# Side-chain requirements of an antibody Fv modelled against clostridial phosphoglycerate mutase

The starting design was an antibody Fv that sat across strands and loops of a phosphoglycerate mutase from Clostridia, with both its heavy chain (HC) and light chain (LC) meeting the C-terminal tail of the target sequence. All structures and outcomes described here were predicted computationally and may not reflect real binding.

Target sequence: MELVTVRDGSRTVYVEKNLIKQVVIHPQIQQVPGAPAHICGIMLYERIPVVFFRLGDSGSCACGFILGLRDGTMMGVTGEPGTEESGEPGEMAEAMPGIWEKKCDTIE

Starting design: VH: QVQLVQSGAEVKKPGASVKVSCKAFGYTFIDYFIHWVRQAPGQGLEWVGWINTRFGNTNYAQKFQGRVTMTRDTSISTAYMELSRLRSDDTAVYYCARSKQSQPALKIWGQGTMVTVSS VL: DIQMTQSPSSVSASVGDRVTIACRASESIKKDLNWYQQRPGKAPQLLIYAASKLVSGVPSRFSGSGSGTDFTLTINSLQPEDFATYYCQQSARRTFTFGGGTKLEIK

Co-folded model of the target and the binder:
């Protein structure tokens, strides 16, 4: 499967390329006062409000990735864009449909 | 120290619902999954499902699809499992446990919550 | 969901014995297999993850092996505290599955 990397601090996730509707450079995300820490805010995409999620601790907003999920909903993630990669499901752990992390040997 | 603390024992009648809570201490709640595992008296462990605390998405064992709902409240670092249309064979100790997405073994467990379903 | 078959369901052994417990998956799970120990009235404790990796603090008399569909937990030189129930668990897919358990009893 073809993947695009998204980095936020020390955390790297891998997004299936076919889910990406748009990549927005320096996205205009409106913060929502009182929102949970993992919610960056909301941005409109084609007149539809899209909730943006924070992947890690640094809160990087270099790019916004608008994803169309398999169930028809949309979500956003923010981060720094990385490289395109190929990956095998057995080497990856799926956090949600279409968003992956590499497996590791460390137990926490 | 890292720990998971669960709500107290529940006694329910058949057909009711139960909601068990699991509060996390000593770590960043949204960085780990919460799993629910149950054990009927004298029986083995049975995985019920997990919730990704960051995004709120879930996966449930096939047996529980349609009867279980897992949620969380990130503002109080708490996960919940609600089981509906209870039957007597739902009587069990319900554990929460956490895992990292990248290494999904269950190292940290709550103390367990006894749910008794009887008429 | 992947089925996990554990054998034997119970075993009687003496202190100092070597015991092996088997776990079989209904399809390949590579090395995504964990082992747990549970003492009566207690939450399970993780012993081994990734088929063969010992959790810090677990005695070296415990070892795990296998890949694909067939896995083994071995306990060398049983100690009194090892009499408990042991579970395998696959973590290879979106849903997880425990084996039925192996009760290790003192002879």
């Amino acid at each position: 499967m073809e993947l695009v990397t998204v980095r936020d601090g020390s955390r790297t996730v891998y997004v299936e390329k076919n889910l990406i509707k748009q990549v927005v450079i320096h996205p205009q995300i409106q913060q929502v006062p009182g929102a949970p820490a993992h919610i960056c805010g909301i941005m409109l995409y084609e007149r539809i409000p899209v909730v943006f999620f924070r992947l890690g601790d640094s809160g990087s907003c270099a790019c916004g990735f608008i994803l169309g999920l398999r169930d028809g909903t949309m979500m956003g993630v923010t981060g720094e864009p990385g490289t395109e990669e190929s990956g095998e499901p057995g080497e990856m752990a799926e956090a949600m449909p279409g968003i992956w992390e590499k497996k590791c040997d460390t137990i926490e | 120290q890292v720990q998971l603390v669960q709500s107290g024992a529940e006694v329910k009648k058949p057909g009711a619902s139960v909601k068990v809570s699991c509060k996390a201490f000593g770590y960043t709640f949204i960085d780990y999954f919460i799993h629910w595992v149950r054990q009927a008296p004298g029986q083995g462990l049975e995985w019920v499902g997990w919730i990704n605390t960051r995004f709120g998405n879930t996966n449930y064992a096939q047996k529980f699809q349609g009867r279980v709902t897992m949620t969380r409240d990130t503002s109080i670092s708490t996960a919940y499992m609600e089981l509906s249309r209870l039957r007597s064979d739902d009587t069990a100790v319900y554990y929460c446990a956490r895992s990292k997405q990248s290494q999904p073994a269950l190292k940290i467990w709550g103390q367990g919550t006894m749910v008794t379903v009887s008429s | 969901d992947i089925q996990m078959t554990q054998s034997p369901s119970s075993v009687s052994a003496s202190v100092g014995d070597r015991v092996t417990i088997a776990c079989r998956a209904s399809e390949s799970i590579k090395k995504d297999l964990n082992w747990y120990q549970q003492r009566p009235g207690k939450a399970p404790q993780l012993l081994i993850y990734a088929a063969s990796k010992l959790v810090s603090g677990v005695p070296s008399r415990f070892s795990g092996s296998g890949s694909g569909t067939d896995f083994t937990l071995t306990i060398n030189s049983l100690q009194p505290e090892d009499f408990a129930t042991y579970y395998c668990q696959q973590s290879a897919r979106r849903t997880f599955t425990f084996g039925g358990g192996t009760k290790l009893e003192i002879k």

Residues are numbered sequentially along each chain. In CDR-H2, HC F55 lay against target F53, M75 and M96, while HC N52 and N57 hydrogen-bonded to the backbone of target A95. CDR-H3 followed the tail from target C104 to E108, and LC Y49 met the same stretch. Salt bridges joined HC D31, LC D32 and LC R94 to target R11, K103 and E94, respectively.

Each variant was compared with its parent, the best design so far, and a substitution was carried forward only if it improved on that parent.

## 1. HC Q103N

HC Q103, in CDR-H3, hydrogen-bonded to the backbone of target C104 and rested against T106 and I107. What Q103N produced was weaker predicted binding. The variant could not be placed confidently on the target, but asparagine carries the same amide on a shorter chain and may have fallen short of the tail.

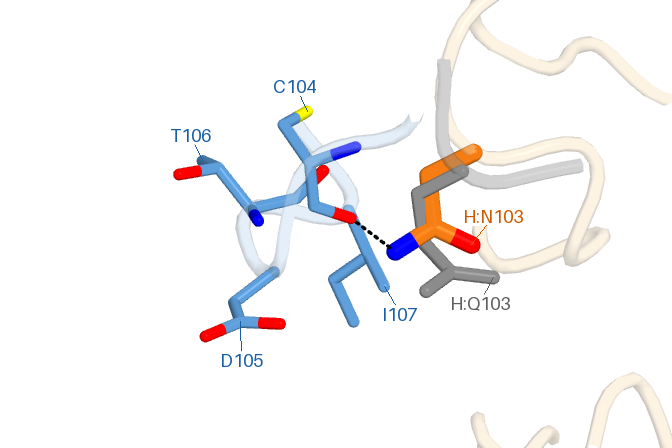
HC Q103N beside target C104, T106 and I107, with the old side chain in gray, the new one in orange and target residues in blue. The close-ups each come from a single predicted structure, whose polar contacts are dashed; a bond that most other predictions lack is treated as absent in the text.

## 2. HC F33Y

F33Y added a hydroxyl to the CDR-H1 ring that lay against target A95. The computed verdict was reduced binding. No reliable pose emerged, so it remained a conjecture that the hydroxyl lacked room or a polar partner beside this strand.

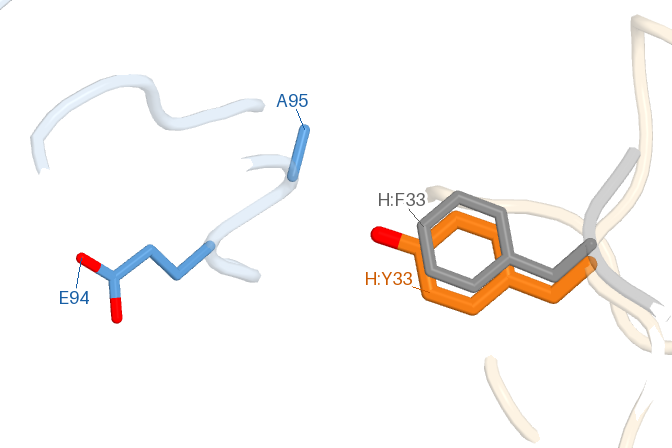
HC F33Y near target E94 and A95.

## 3. HC F55H

Histidine replaced HC F55, the CDR-H2 residue touching target F53, M75 and M96. In the model, the F55H variant looked like a worse binder than the parent. Its placement was uncertain, although a smaller, more polar ring would plausibly be a poor match for this hydrophobic patch.

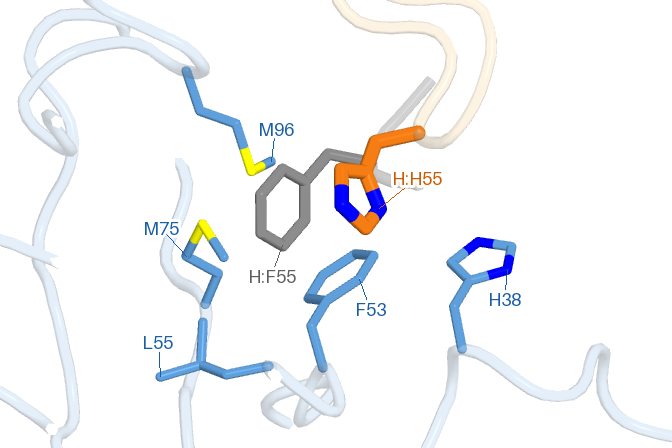
HC F55H with target F53, M75 and M96.

## 4. HC Q103Y

Q103Y put an aromatic ring in place of the HC glutamine that engaged target C104, T106 and I107. Adding it to the binder was expected to weaken binding. The new contacts could not be assigned with confidence. Together with Q103N, the result suggested that the site suited the particular reach and slender shape of glutamine.

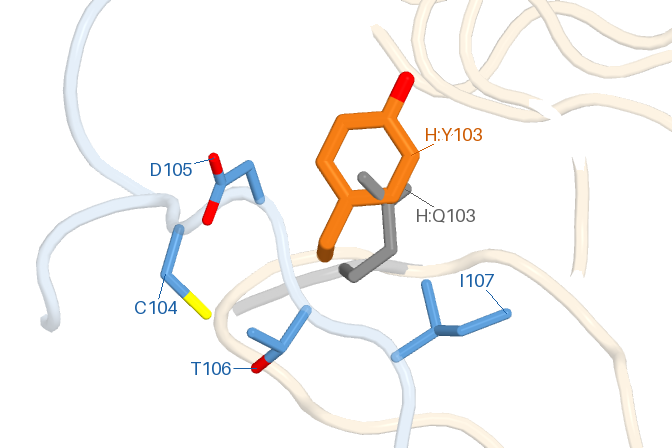
HC Q103Y alongside target C104 to I107.

## 5. HC S102N

HC S102, in CDR-H3, touched target C104 and shared a backbone-to-backbone hydrogen bond with it. Placed in the parent, S102N seemed favorable to predicted binding, and it was carried forward.

Asparagine kept those contacts and added a hydrogen bond to the backbone of target K102. Nearby, new hydrogen bonds linked HC R98 to the backbone of target E108 and HC K100 to target T106. The amide probably reached a partner that serine could not, helping the loop settle along the tail.

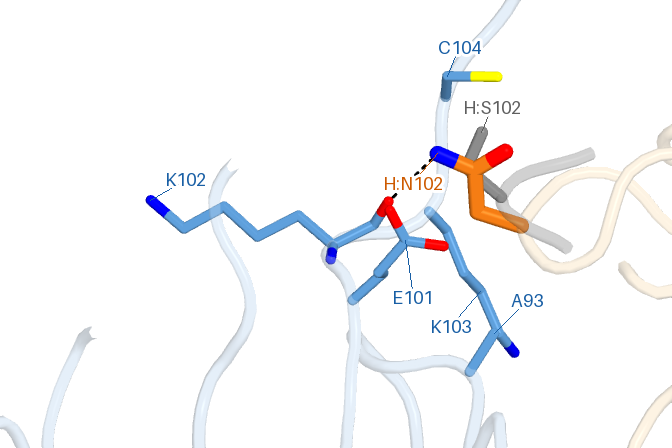
HC S102N with target K102, K103 and C104.

## 6. HC N102E

Glutamate replaced the new HC N102, which bonded to the backbone at target K102 and C104. This variant led to a predicted loss of affinity. The model settled on no dependable arrangement. A carboxylate cannot donate a hydrogen bond as an amide can, which may have mattered more than any attraction to the target's nearby lysines.

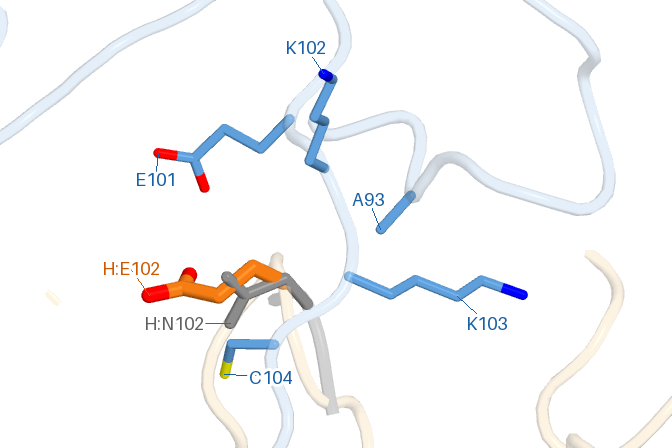
HC N102E near target E101 to C104.

## 7. LC Y49R

The framework residue LC Y49 hydrogen-bonded to the backbone of target D105 and lay against D105 and I107. Y49R produced much weaker predicted binding. Without a trustworthy pose the cause was uncertain, but a flexible, charged arginine was probably a poor replacement for the flat ring beside target I107.

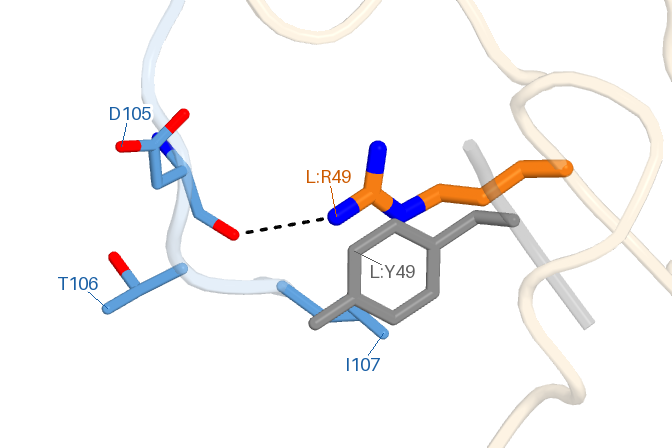
LC Y49R beside target D105, T106 and I107.

## 8. LC R94K

In CDR-L3, LC R94 formed a salt bridge with target E94 while lying near the like charge of target R70. The verdict on R94K was essentially unchanged predicted binding, and arginine stayed. Lysine kept the bridge and no longer came close to R70, suggesting that the apparent repulsion had cost little.

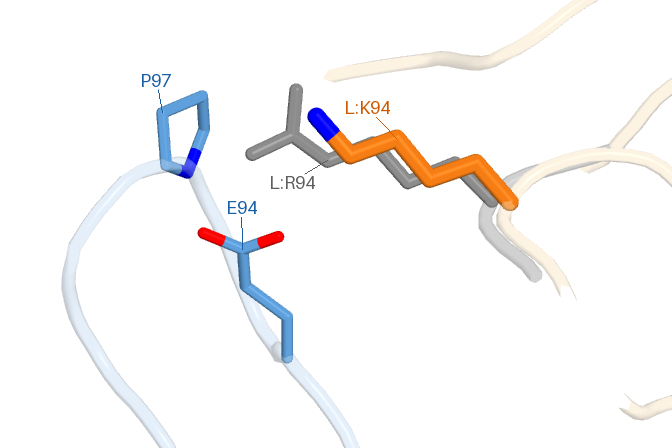
LC R94K with target E94 and P97.

## 9. HC R54N

HC R54, in CDR-H2, touched target H38 and bonded to it through its own backbone. It also hydrogen-bonded to the backbone of target R54 and lay near the positive target R11. The R54N variant looked, by prediction, like a worse binder than the parent.

Asparagine only grazed target H38, F53 and R54. Losing the contacts of the long arginine apparently outweighed any relief of charge repulsion.

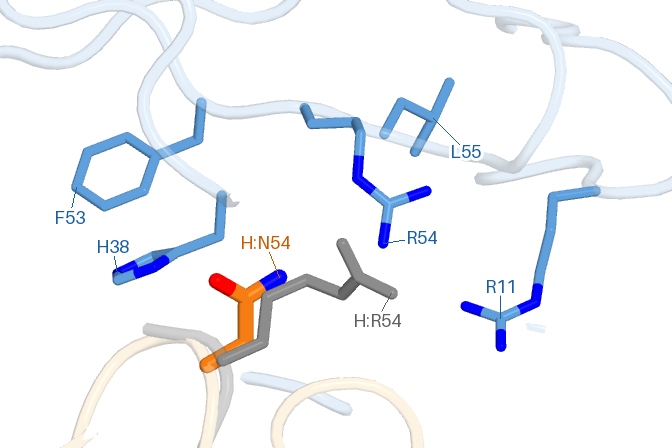
HC R54N among target R11, H38, F53 and R54.

## 10. HC R98Y

At the base of CDR-H3, HC R98 hydrogen-bonded to the backbone of target E108. Introducing R98Y was expected to make binding weaker. The resulting geometry was unresolved, though tyrosine may have suited the acidic end of the target chain less well than a positive hydrogen-bond donor.

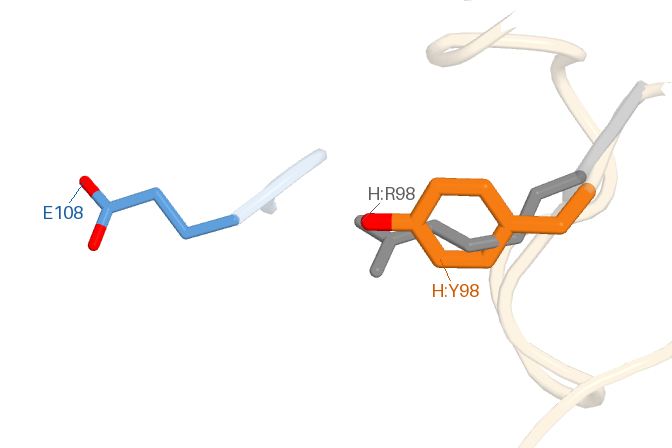
HC R98Y next to target E108.

## 11. HC F55V

F55V exchanged the HC ring that covered target F53, M75 and M96 for a small branched side chain. In the parent, it seemed unfavorable to modelled binding. No convincing pose was obtained. Since valine is nonpolar but small, and histidine aromatic but polar, the patch probably required both size and hydrophobicity.

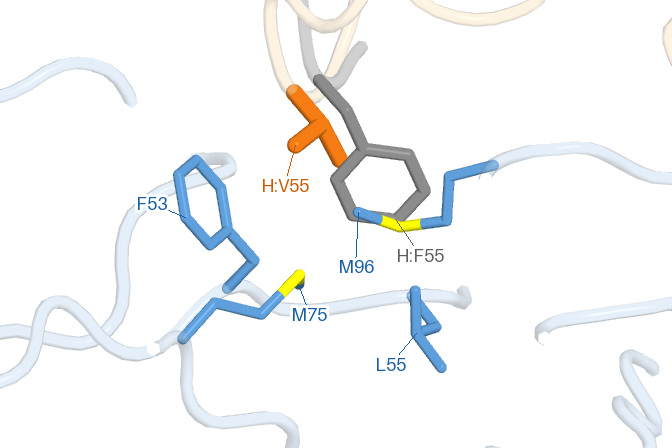
HC F55V with target F53, L55, M75 and M96.

## 12. HC Q101V

HC Q101, in CDR-H3, hydrogen-bonded to the backbone of target A93 and touched A93, A95 and E101. Variant Q101V brought a large gain in predicted affinity and became the parent.

Valine gave up target A93, including the hydrogen bond, but still lay against A95 and E101. HC Q103 gained contact with target T106, while HC K100 lost contact with target C104. These shifts did not explain so large a gain. Possibly a compact, β-branched side chain stiffened the loop and cost less to bury than an amide.

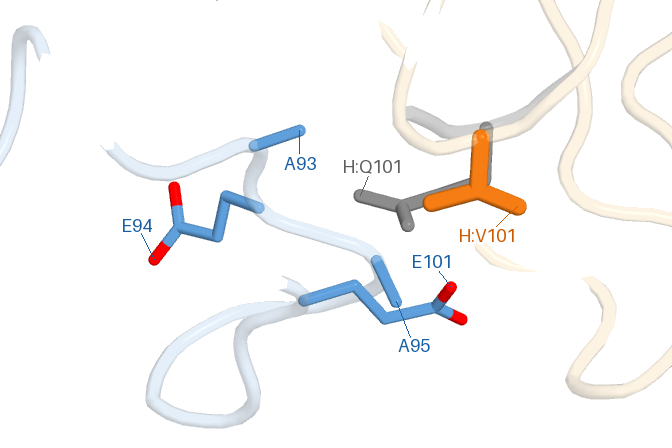
HC Q101V beside target A93, A95 and E101.

## 13. HC T53P

HC T53, in CDR-H2, had no consistent contact with the target. What T53P produced was tighter predicted binding, and it joined S102N and Q101V in the parent. Proline made no lasting contact either, so the effect was presumably indirect, perhaps a restriction of the backbone that presented HC R54 and F55.

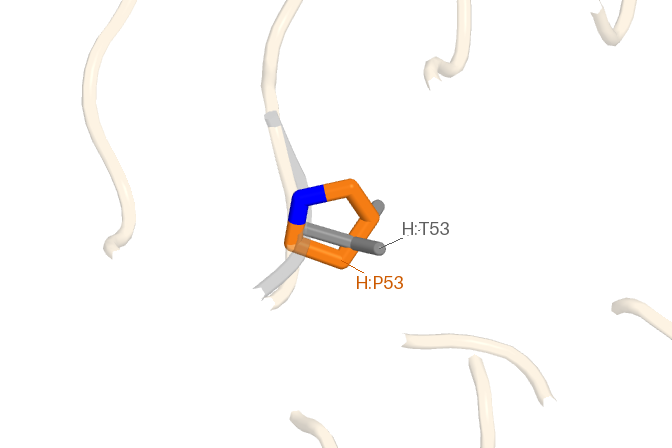
HC T53P, with no target residue near enough to be drawn.

## 14. HC N102L

Leucine replaced HC N102, which now touched target E101, K102 and C104 and bonded to the backbone at K102 and C104. The computed verdict was greatly reduced binding.

Leucine retained the contacts with target E101 and C104 but lost K102. Farther away, HC I30 parted from target H38, and HC D31 and R54 from target R11, breaking the D31 salt bridge. New contacts of HC N57 with target P97 and HC K100 with target C104 and I107 did not compensate. As leucine resembles asparagine in size, the amide's hydrogen bond was probably what mattered, consistent with serine and glutamate also faring worse.

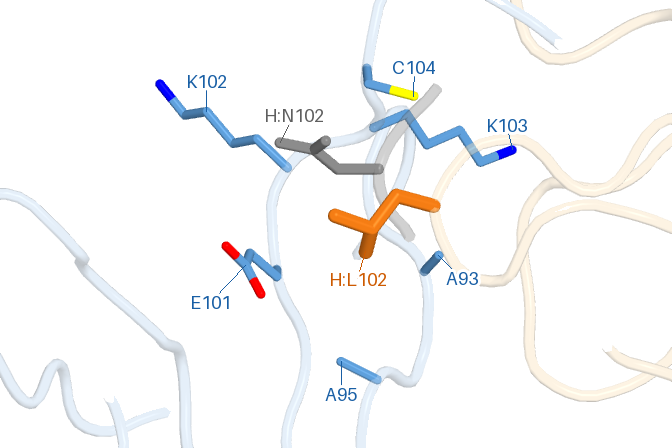
HC N102L with target E101, K102 and C104.

## 15. HC N57E

HC N57, in CDR-H2, hydrogen-bonded to the backbone of target A95 and rested on M96. The modelled N57E variant looked like a far worse binder than the parent.

Glutamate touched target M96 and P97 but lost the hydrogen bond. HC R54, R98 and Q103 also lost contacts with target L55, E108 and T106, respectively. In exchange, HC F33 met target A95, HC K100 met target C104, and LC K53 formed a salt bridge with target D105. The neutral amide had probably helped to hold the Fv in register with the strand.

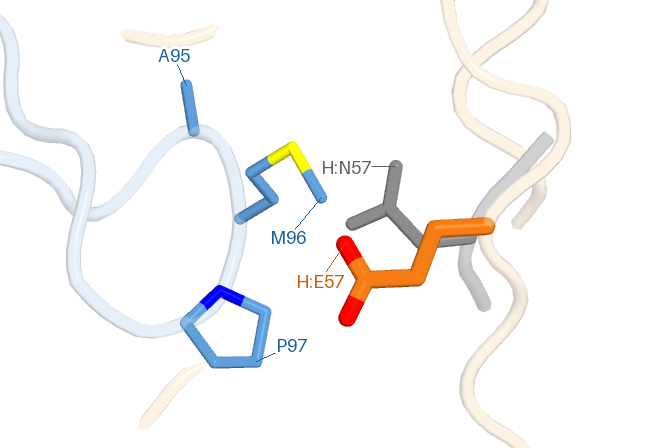
HC N57E near target A95, M96 and P97.

## 16. LC D32E

D32E lengthened the CDR-L1 acid that paired with target K103. Adding it was expected to make little difference to binding, and it was not kept.

Glutamate preserved the salt bridge and also lay against the lysine. Contacts along the tail were reshuffled, with target I107, for example, gaining HC K100 and Q103 but losing LC L46. Charge appeared to matter more here than length.

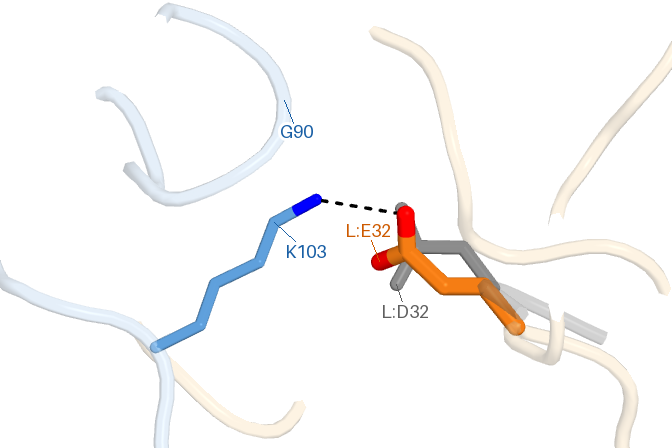
LC D32E with target G90 and K103.

## 17. HC V101I

V101I slightly enlarged the HC side chain resting on target A95 and E101. It seemed inconsequential for predicted binding, so valine remained. Isoleucine touched the same residues, and HC K100 gained contact with target I107. Either β-branched hydrophobic residue apparently served, with no clear return on the extra carbon.

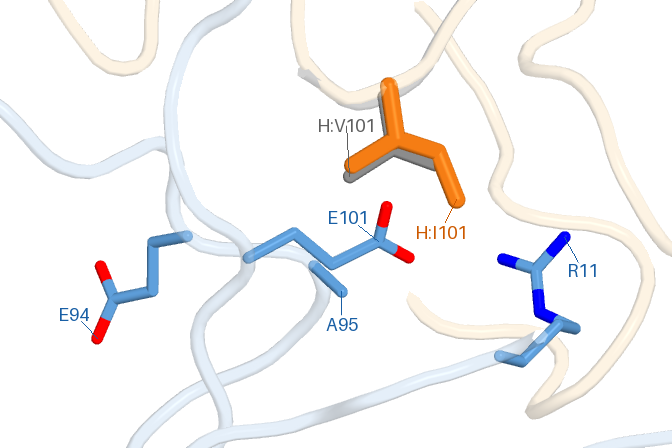
HC V101I beside target A95 and E101.

## 18. LC R94K

R94K recurred in a parent that had since acquired HC Q101V/T53P, with LC R94 still paired with target E94 and close to target R70. The variant was about level with the parent in predicted affinity and was not adopted. Lysine again kept the salt bridge while avoiding R70, suggesting that either positive side chain was adequate.

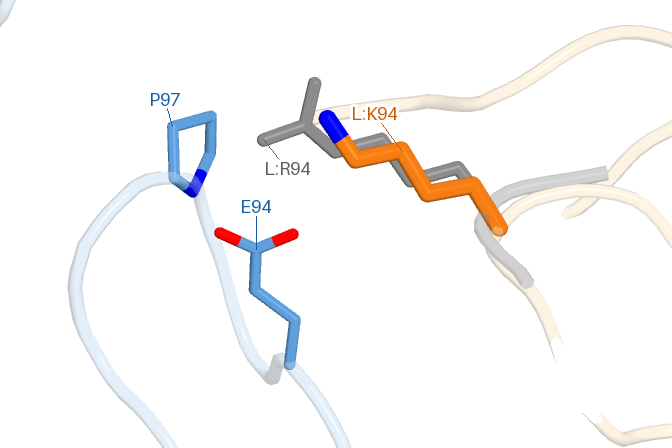
LC R94K near target E94 and P97.

## The resulting design and the target's preferences

The best design carried HC T53P/Q101V/S102N. It had a confidently modelled interface and was predicted to bind far better than the starting Fv.

Final design: VH: QVQLVQSGAEVKKPGASVKVSCKAFGYTFIDYFIHWVRQAPGQGLEWVGWINPRFGNTNYAQKFQGRVTMTRDTSISTAYMELSRLRSDDTAVYYCARSKVNQPALKIWGQGTMVTVSS VL: DIQMTQSPSSVSASVGDRVTIACRASESIKKDLNWYQQRPGKAPQLLIYAASKLVSGVPSRFSGSGSGTDFTLTINSLQPEDFATYYCQQSARRTFTFGGGTKLEIK

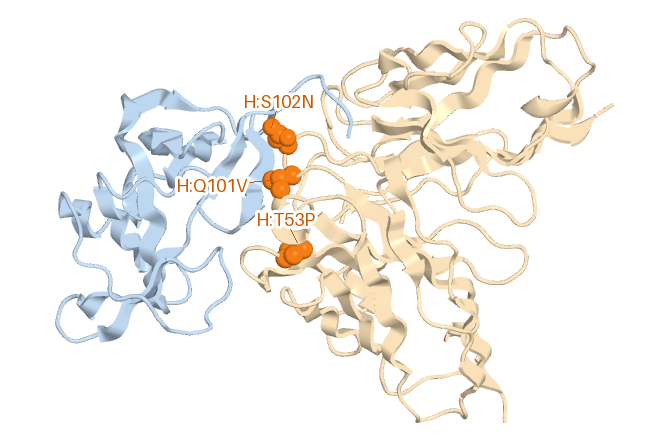
The whole final complex, with the target in pale blue, the binder in pale orange and the side chains of HC T53P/Q101V/S102N as orange spheres.

The predictions favored a binder that met the target's exposed backbone with neutral amides of suitable length: HC N57 at target A95, HC N102 at target K102 and HC Q103 at target C104. They also favored a large hydrophobic ring at HC 55 against target F53, M75 and M96, valine or isoleucine at HC 101, phenylalanine at HC 33 and tyrosine at LC 49. Arginine was preferred at HC 54 and HC 98, where it reached the target backbone, and proline at HC 53, outside the contact surface. The salt bridges at LC 32 and LC 94 tolerated replacements of the same charge.

The changes to avoid, by the same predictions, were glutamate at HC 57 or HC 102, leucine at HC 102, a shorter or aromatic side chain at HC 103, a small or polar one at HC 55, and arginine at LC 49.